Fitting a minibinder to the SEC7 domain of GNL1

How can one helix satisfy a surface that mixes greasy side chains, charges of both signs and exposed backbone? Burying nonpolar groups is usually favorable, but each polar group stripped of water needs a new partner. This is the problem posed by the SEC7 domain of the Arabidopsis thaliana ARF guanine-nucleotide exchange factor GNL1.

Target sequence: FVRKVKHIKKKLMLGADRFNRDPNKGLQYLQGVHLLPEKLDPKSVACFFRYTCGLDKNVMGDFLGNHDQFCIQVLHEFAKTFDFQNMNLATALRLFVGTFKLSGEAQKIHRVLEAFSERYYEQSPHILIDKDAAFVLAYSIILLNTDQHNAQVKTRMTEEDFIRNNRTINGGADLPREYLSEIYHSIRHS

Starting binder sequence: GVENMTRRERLVLRQILYFVLYILKNIILEIPDMNGILSDEEKEELKSKVREIMAEIREFIKKLV

In silico complex, binder last:
């Protein structure tokens, strides 16, 4: 029983190493050793990404941000493995994008935020009117976070700027001021 | 144009343009430090042009609401 677990762990480590060098060959190896299905499905790959130690975040990020339809399906299944209940959107977004490297390419950011906003809204619908409000707020958080660590700026975006910039995003209504304030300060002090 | 954009697309563009306004504000704040590169007259002319661009962006943002 213990030896069986040890063998599975070794195969996963070898699969992770191969995945980091060539994603397709890594997945093929795991199929060959029966740790992934012969007919590969997005949910199985998402679980591999979520629960396997030693995956390169840049390689994962390239895979999850890819425009290929299978990769998009994996991204959405990957987002579904997260539990965002009782988290504000900034905390949830930090948890999600901390598991892989999010590139600065606009189309990849949009695909990642689409999957994130859908999952976040699914679990926390009471403050946000729809997933589009979650998407817009997540986008503004990424912009604010880009500013936070830039030492070359003369002035930083203020709490009032952030709140004003997010007016009307909740289906024409505003989000509560204290909710946006909490988000701003969590980004500002992280 | 703007009329063909979804609400989400308009709001995302608005967020981008707010960030551009923020960048331009920082450029204006850097201009006084350009001693030896720009004269005082050239500094005021450059700030005025950047503020004009910012005003045009603010007017465009009103169309995205």

Binder residues run from 1 to 65, and every residue numbered above 100 is the target's. The binder's first helix lies across target helices bearing acidic E114 and D132, a largely nonpolar patch of F135, V136, Y139 and L143, and polar S140, N165 and N166. It also reaches target loops around T155 and T168.

Every structure and binding effect here comes from computer modelling, with nothing measured. Each mutant is made from, and compared with, the best design so far, called the reference.

1. Problem: What follows from Y22T and L29N, which put small polar side chains on the first helix? Solution: Predicted binding is stronger, and this mutant becomes the reference. T22 gives up tyrosine's hydrogen bonds to D147 and the T155 backbone, while N29 trades leucine's packing for a hydrogen bond to T155. F19 now reaches D147. Less bulk at position 22 may help, but neither edit is tested alone.

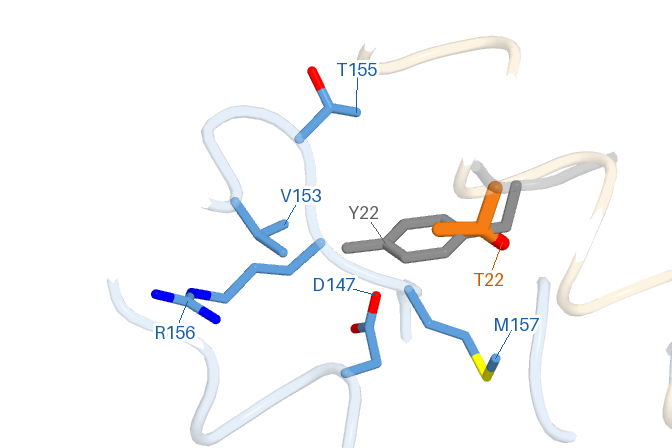
Y22T beside target D147, T155 and M157, with the old side chain gray, the new one orange and target residues blue. The close-ups each come from a single predicted structure, whose polar contacts are dashed; the text goes by what most predictions agree on, which may be fewer bonds.

2. Problem: How do R7Y and E30Y, at opposite ends of that helix, fare with the loop edit I37E? Solution: The mutant is predicted to bind more weakly. Y7 keeps the hydrogen bond to the T168 backbone but loses contact with G171, and Q15 no longer rests against S140. Position 30 stays marginal and position 37 has no lasting contact, so the cause is unclear.

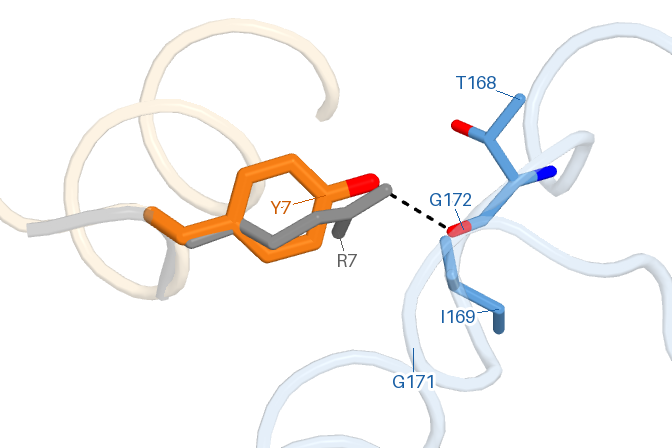
R7Y near target T168, I169, G171 and G172.

3. Problem: What about V12H, Q15Y and D33G, all on the first helix? Solution: Predicted affinity decreases sharply, and the binder cannot be placed reliably. In the reference, V12 lies against F135 and Y139, Q15 hydrogen-bonds to S140, N166 and the N165 backbone, and D33 pairs with K154. Larger rings may crowd the site, though no dependable structure confirms it.

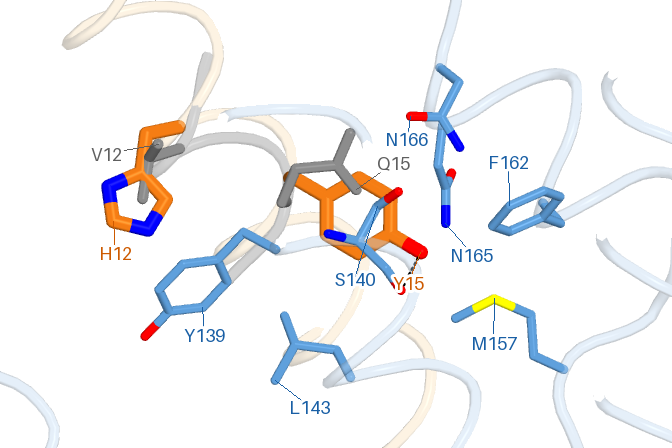
Q15Y and V12H among target Y139, S140, L143, N165 and N166.

4. Problem: What do R8Y, Y18L and N26W do by making the helix more hydrophobic? Solution: Predicted binding is far weaker, with no trustworthy arrangement of the complex. The edits remove the arginine that forms salt bridges with E114 and D132, the ring against R164 and N165, and the amide that bonds to the K154 and T155 backbone. Any of these losses could matter.

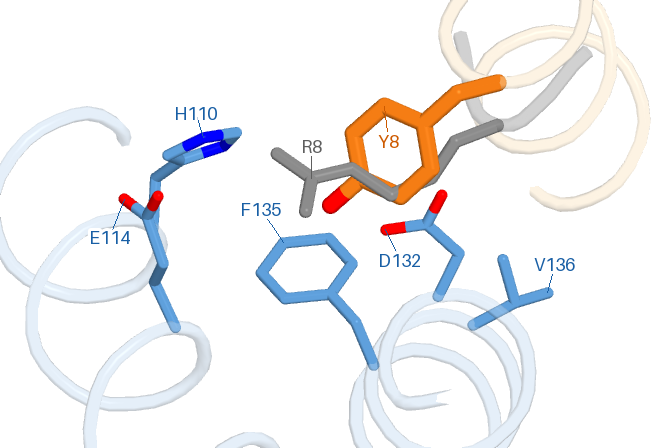
R8Y with target H110, E114, D132 and F135.

5. Problem: Where do the modest changes F19Y, T22Q and E30D lead? Solution: They are predicted to boost binding slightly, and all are carried forward. Y19 stays against L143 and D147 but leaves T146. Q22 reaches the T155 backbone with a hydrogen bond and leans on M157, where threonine only grazes the loop. D30 turns a glancing contact with K154 into a salt bridge. Better polar pairing plausibly contributes.

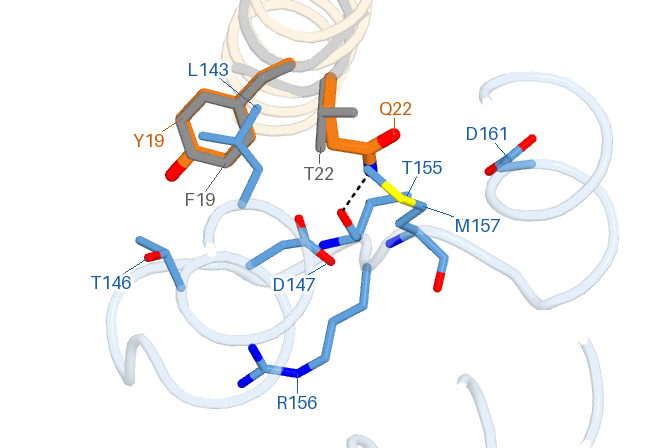
F19Y and T22Q beside target L143, D147, T155 and M157.

6. Problem: What if Q22Y restores the original ring, alongside I27V and D30Y? Solution: Predicted affinity decreases. Y22 touches more of the loop and bonds to more of its backbone, yet Q15 loses its bond to S140 and Y19 leaves D147. Y30 forfeits the K154 salt bridge, while position 27 stays off the interface. Local gains can come with losses farther along a helix.

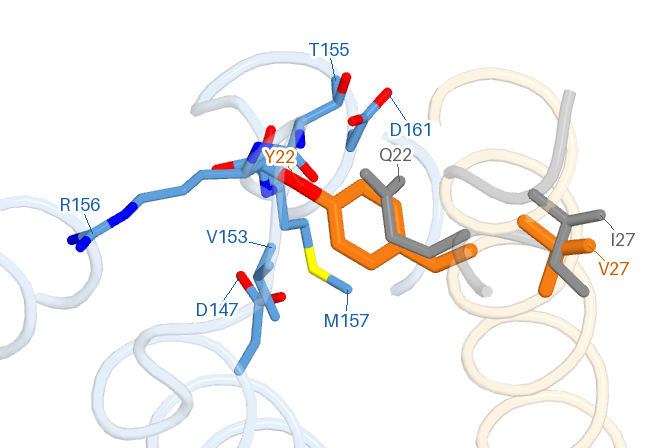
Q22Y and I27V, with target D147, T155, R156 and M157.

7. Problem: How does D30Y behave with the acidic edits Y18E and P32D? Solution: Predicted binding is about the same, so the reference stays. E18 keeps contact with N165 and adds salt bridges to R164 and R167. Y30 exchanges its salt bridge for a hydrogen bond to the Q152 backbone, and position 32 remains unengaged. Gains and losses may cancel.

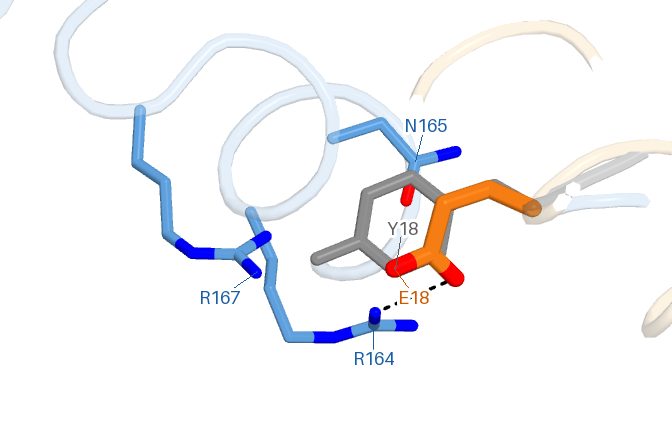
Y18E near target R164, N165 and R167.

8. Problem: What comes of shortening side chains with R7S, Q22V and K25L? Solution: This mutant is predicted to bind far more weakly, and its placement is uncertain. In the reference, R7 and Q22 hydrogen-bond to the backbone of T168 and T155 respectively, and K25 rests on T155. Valine's side chain cannot make such a bond and favors helices less, which may contribute.

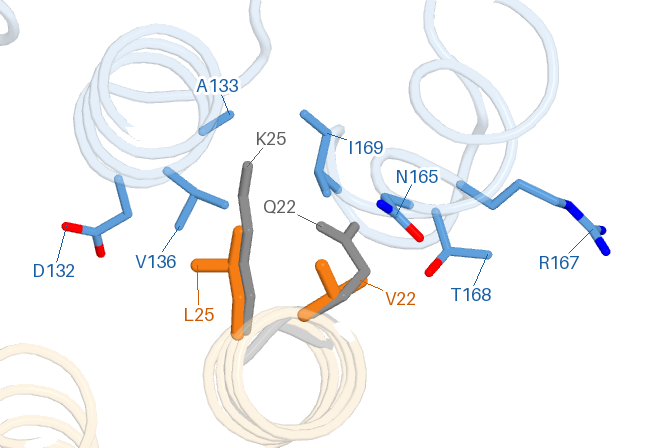
Q22V and K25L, with the old binder laid onto the new pose near target D132, V136, N165 and T168.

9. Problem: How do tyrosines a helical turn apart, Q22Y and N26Y, perform? Solution: They are predicted to diminish binding greatly. Y22 still bonds to the loop, but Y26 merely touches V153, giving up asparagine's bonds to the K154 and T155 backbone. N29 also loses its bond to T155. The drop exceeds that of mutant 6, suggesting that a small amide suits position 26.

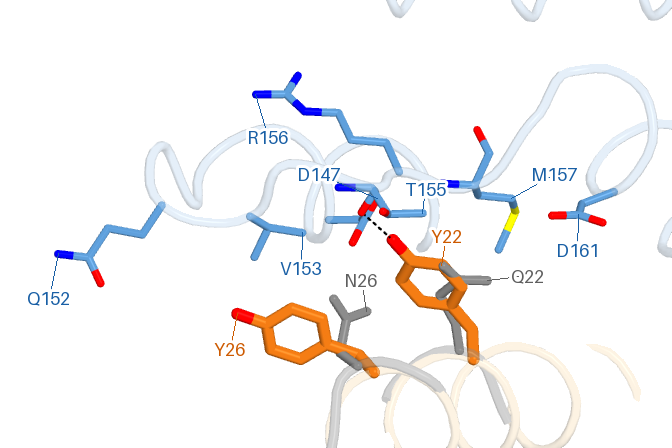
Q22Y and N26Y beside target D147, V153, T155 and M157.

10. Problem: What happens when Q22Y and I27V come with K49E on the second helix? Solution: Predicted binding is weaker. Positions 27 and 49 make no lasting target contact. Y22 adds a hydrogen bond to D147, but Q15 again loses its S140 bond and Y19 its D147 contact. Since D30 is retained here, its replacement is probably not the whole explanation for mutant 6.

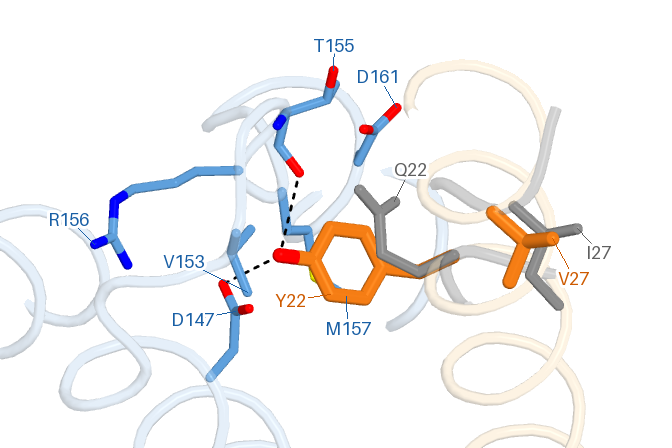
Q22Y and I27V, shown with target D147, V153, T155 and M157.

11. Problem: What is the effect of R14K, Q15L and Q22N in the middle of the first helix? Solution: The mutant is predicted to bind more weakly. K14 keeps the bond to the R167 backbone but drops the one to T168, and N22 gains a bond to D147 while leaving M157. L15 offers only packing where glutamine supplies hydrogen bonds, perhaps leaving polar target groups unsatisfied.

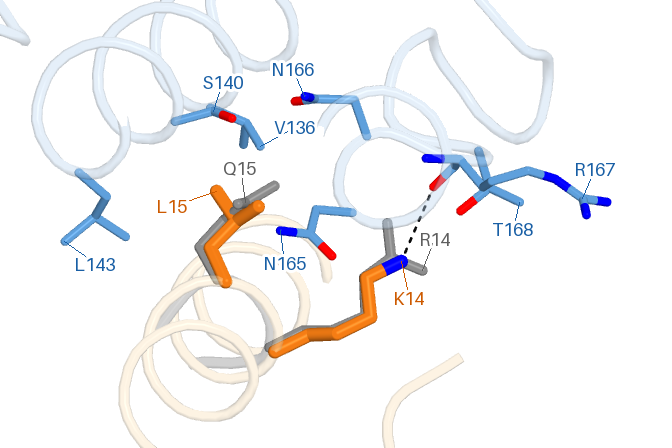
Q15L and R14K among target S140, N165, N166, R167 and T168.

12. Problem: How does the aromatic pair R8W and Q22Y fare? Solution: Predicted affinity decreases steeply. W8 lies against H110, D132 and F135 but cannot form arginine's salt bridges, and V12 loses Y139. Y22 makes the same contacts as in mutant 10, whose decline is milder, so the missing charge at position 8 is the likelier source of the extra loss.

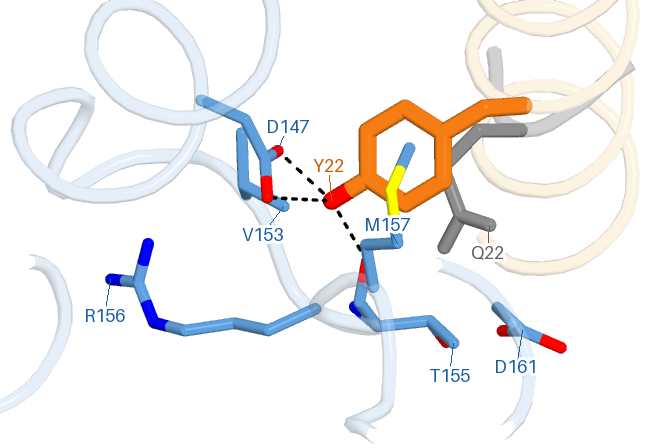
Q22Y next to target D147, T155, R156 and M157.

13. Problem: What do Q15N and Q22H do, keeping both positions polar? Solution: Together they are predicted to diminish binding. H22 hydrogen-bonds to D147 and the loop backbone, but N15, one methylene shorter than glutamine, only brushes S140, N165 and N166. R14 also loses its bond to T168, and N29 its bond to T155. Reach may matter as much as polarity at position 15.

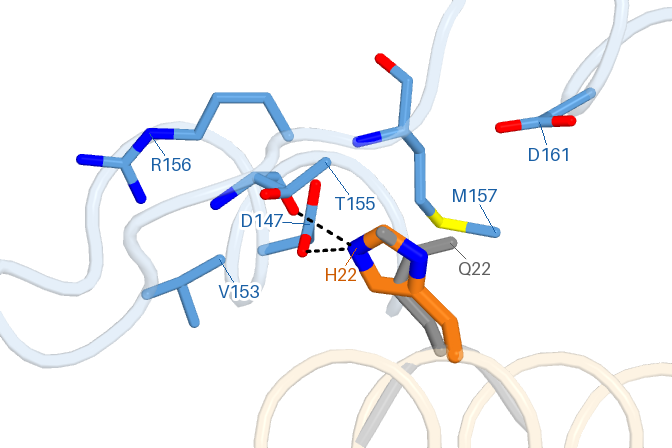
Q22H beside target D147, T155, R156 and M157.

14. Problem: What results from redistributing charge with R8Y, K25L and D33R? Solution: Predicted binding is much weaker. L25 still rests on T155, and position 33 only skims K154 either way. Y8 contacts D132, F135 and V136 without the salt bridges, while V12 loses Y139 and Q15 its bond to the N165 backbone. Suspicion again falls on removing R8.

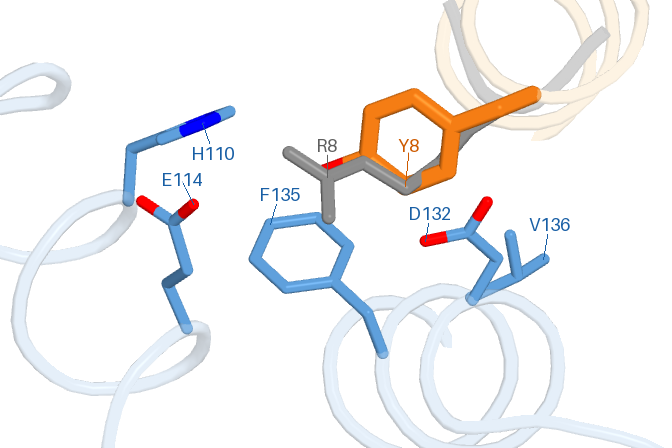
R8Y among target E114, D132, F135 and V136.

15. Problem: What about N29L and P32S late in the first helix, with D40E in the second? Solution: Predicted affinity increases, making this the new reference. L29 swaps a hydrogen bond for packing against K154 and T155, while Y19 gains M157, Q22 gains R156 and N26 shifts its packing to V153. S32 and E40 stay clear of the target, although removing a proline may relax the helix. Position 29 has now changed in both directions in improved mutants, so leucine alone cannot take the credit.

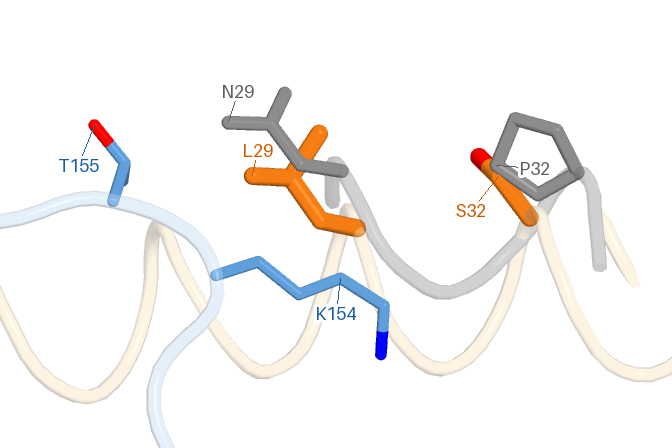
N29L and P32S, with target K154 and T155.

16. Problem: How do R7D, I16V and the terminal edit V65S compare? Solution: Predicted affinity is essentially unchanged, and the edits are not kept. D7 loses arginine's contacts with T168 and G171, V16 still meets Y139, and S65 gives up a faint touch on T168. The contacts of R7 therefore appear dispensable here.

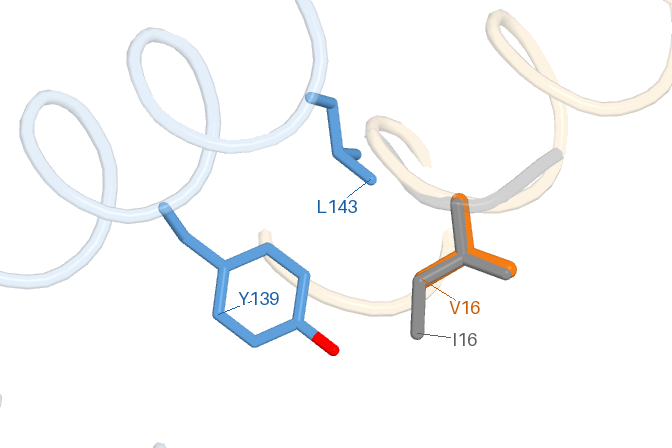
I16V near target Y139 and L143.

17. Problem: What do Q15L, Q22Y and D30Y do in this background? Solution: The mutant is predicted to bind more weakly. L15 spreads over V136 and Y139 but lacks glutamine's hydrogen bonds. Y22 engages D147 as Y19 loses it, and Y30 replaces the K154 salt bridge with packing and a bond to the Q152 backbone. Broader contact apparently fails to repay the lost polar pairing.

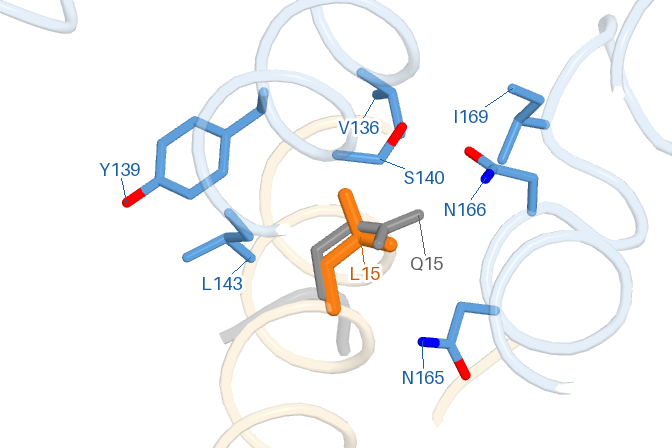
Q15L among target V136, Y139, S140, N165 and N166.

18. Problem: How does the site respond to L11N, R14N and V65D? Solution: Predicted binding is weaker. N11 bonds to T168 but sets an amide against nonpolar V136 and I169. N14 loses arginine's bonds to R167 and T168, and Q15 loses those to S140 and N165. A new salt bridge from D65 to R167 seems too little compensation.

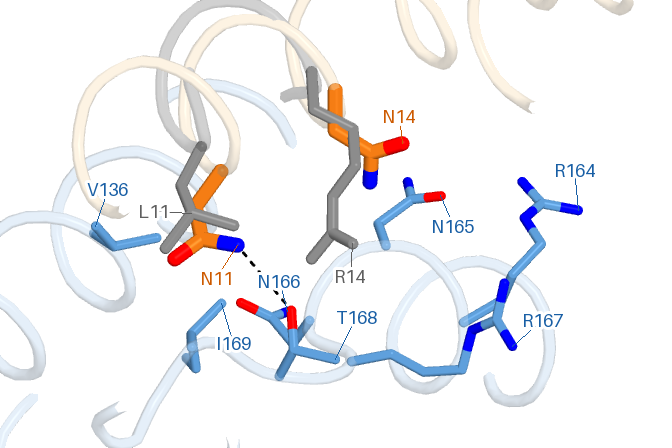
L11N and R14N beside target V136, R167, T168 and I169.

19. Problem: What follows from N4S in the opening loop, R10K in the first helix and L46A in the second? Solution: Predicted binding holds about level, and the reference stands. None of these positions holds a lasting target contact before or after, which fits the result.

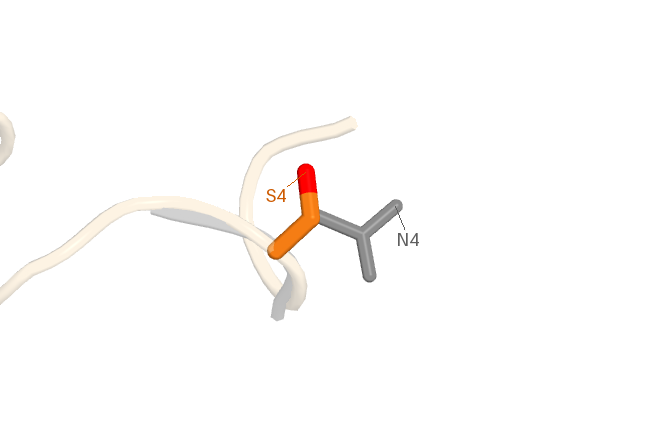
N4S, with no target residue close enough to be drawn.

Mutant 15 is the best design overall. It has a confidently modelled interface and is predicted to bind far more tightly than the start, from which it differs by F19Y, Y22Q, E30D, P32S and D40E.

Final binder sequence: GVENMTRRERLVLRQILYYVLQILKNIILDISDMNGILSEEEKEELKSKVREIMAEIREFIKKLV

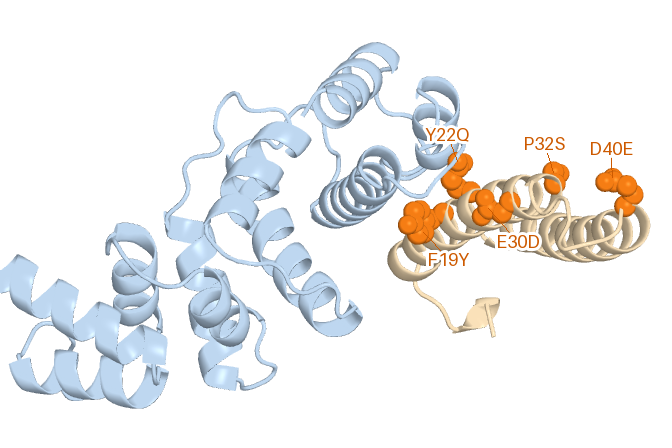
The whole final complex, with the target pale blue, the binder pale orange and side chains that differ from the start as orange spheres.

What, then, does this target want? Because the edits come in groups, preferences at single positions are inferences. The predictions favor a helix with arginine at position 8 for E114 and D132, nonpolar side chains at 11, 12 and 16 for F135, V136, Y139 and I169, and an aromatic ring at 19 over L143. They favor polar side chains with enough reach at 14 and 15: arginine for R167 and T168, and glutamine for S140, N165 and N166.

Along the loop around T155, they favor the amides Q22 and N26 as backbone partners, with aspartate at 30 facing K154. They disfavor combinations that put an aromatic ring at position 8, replace Q15, shorten R14, or set bulky rings at 22 and 26, even when those rings touch more of the target.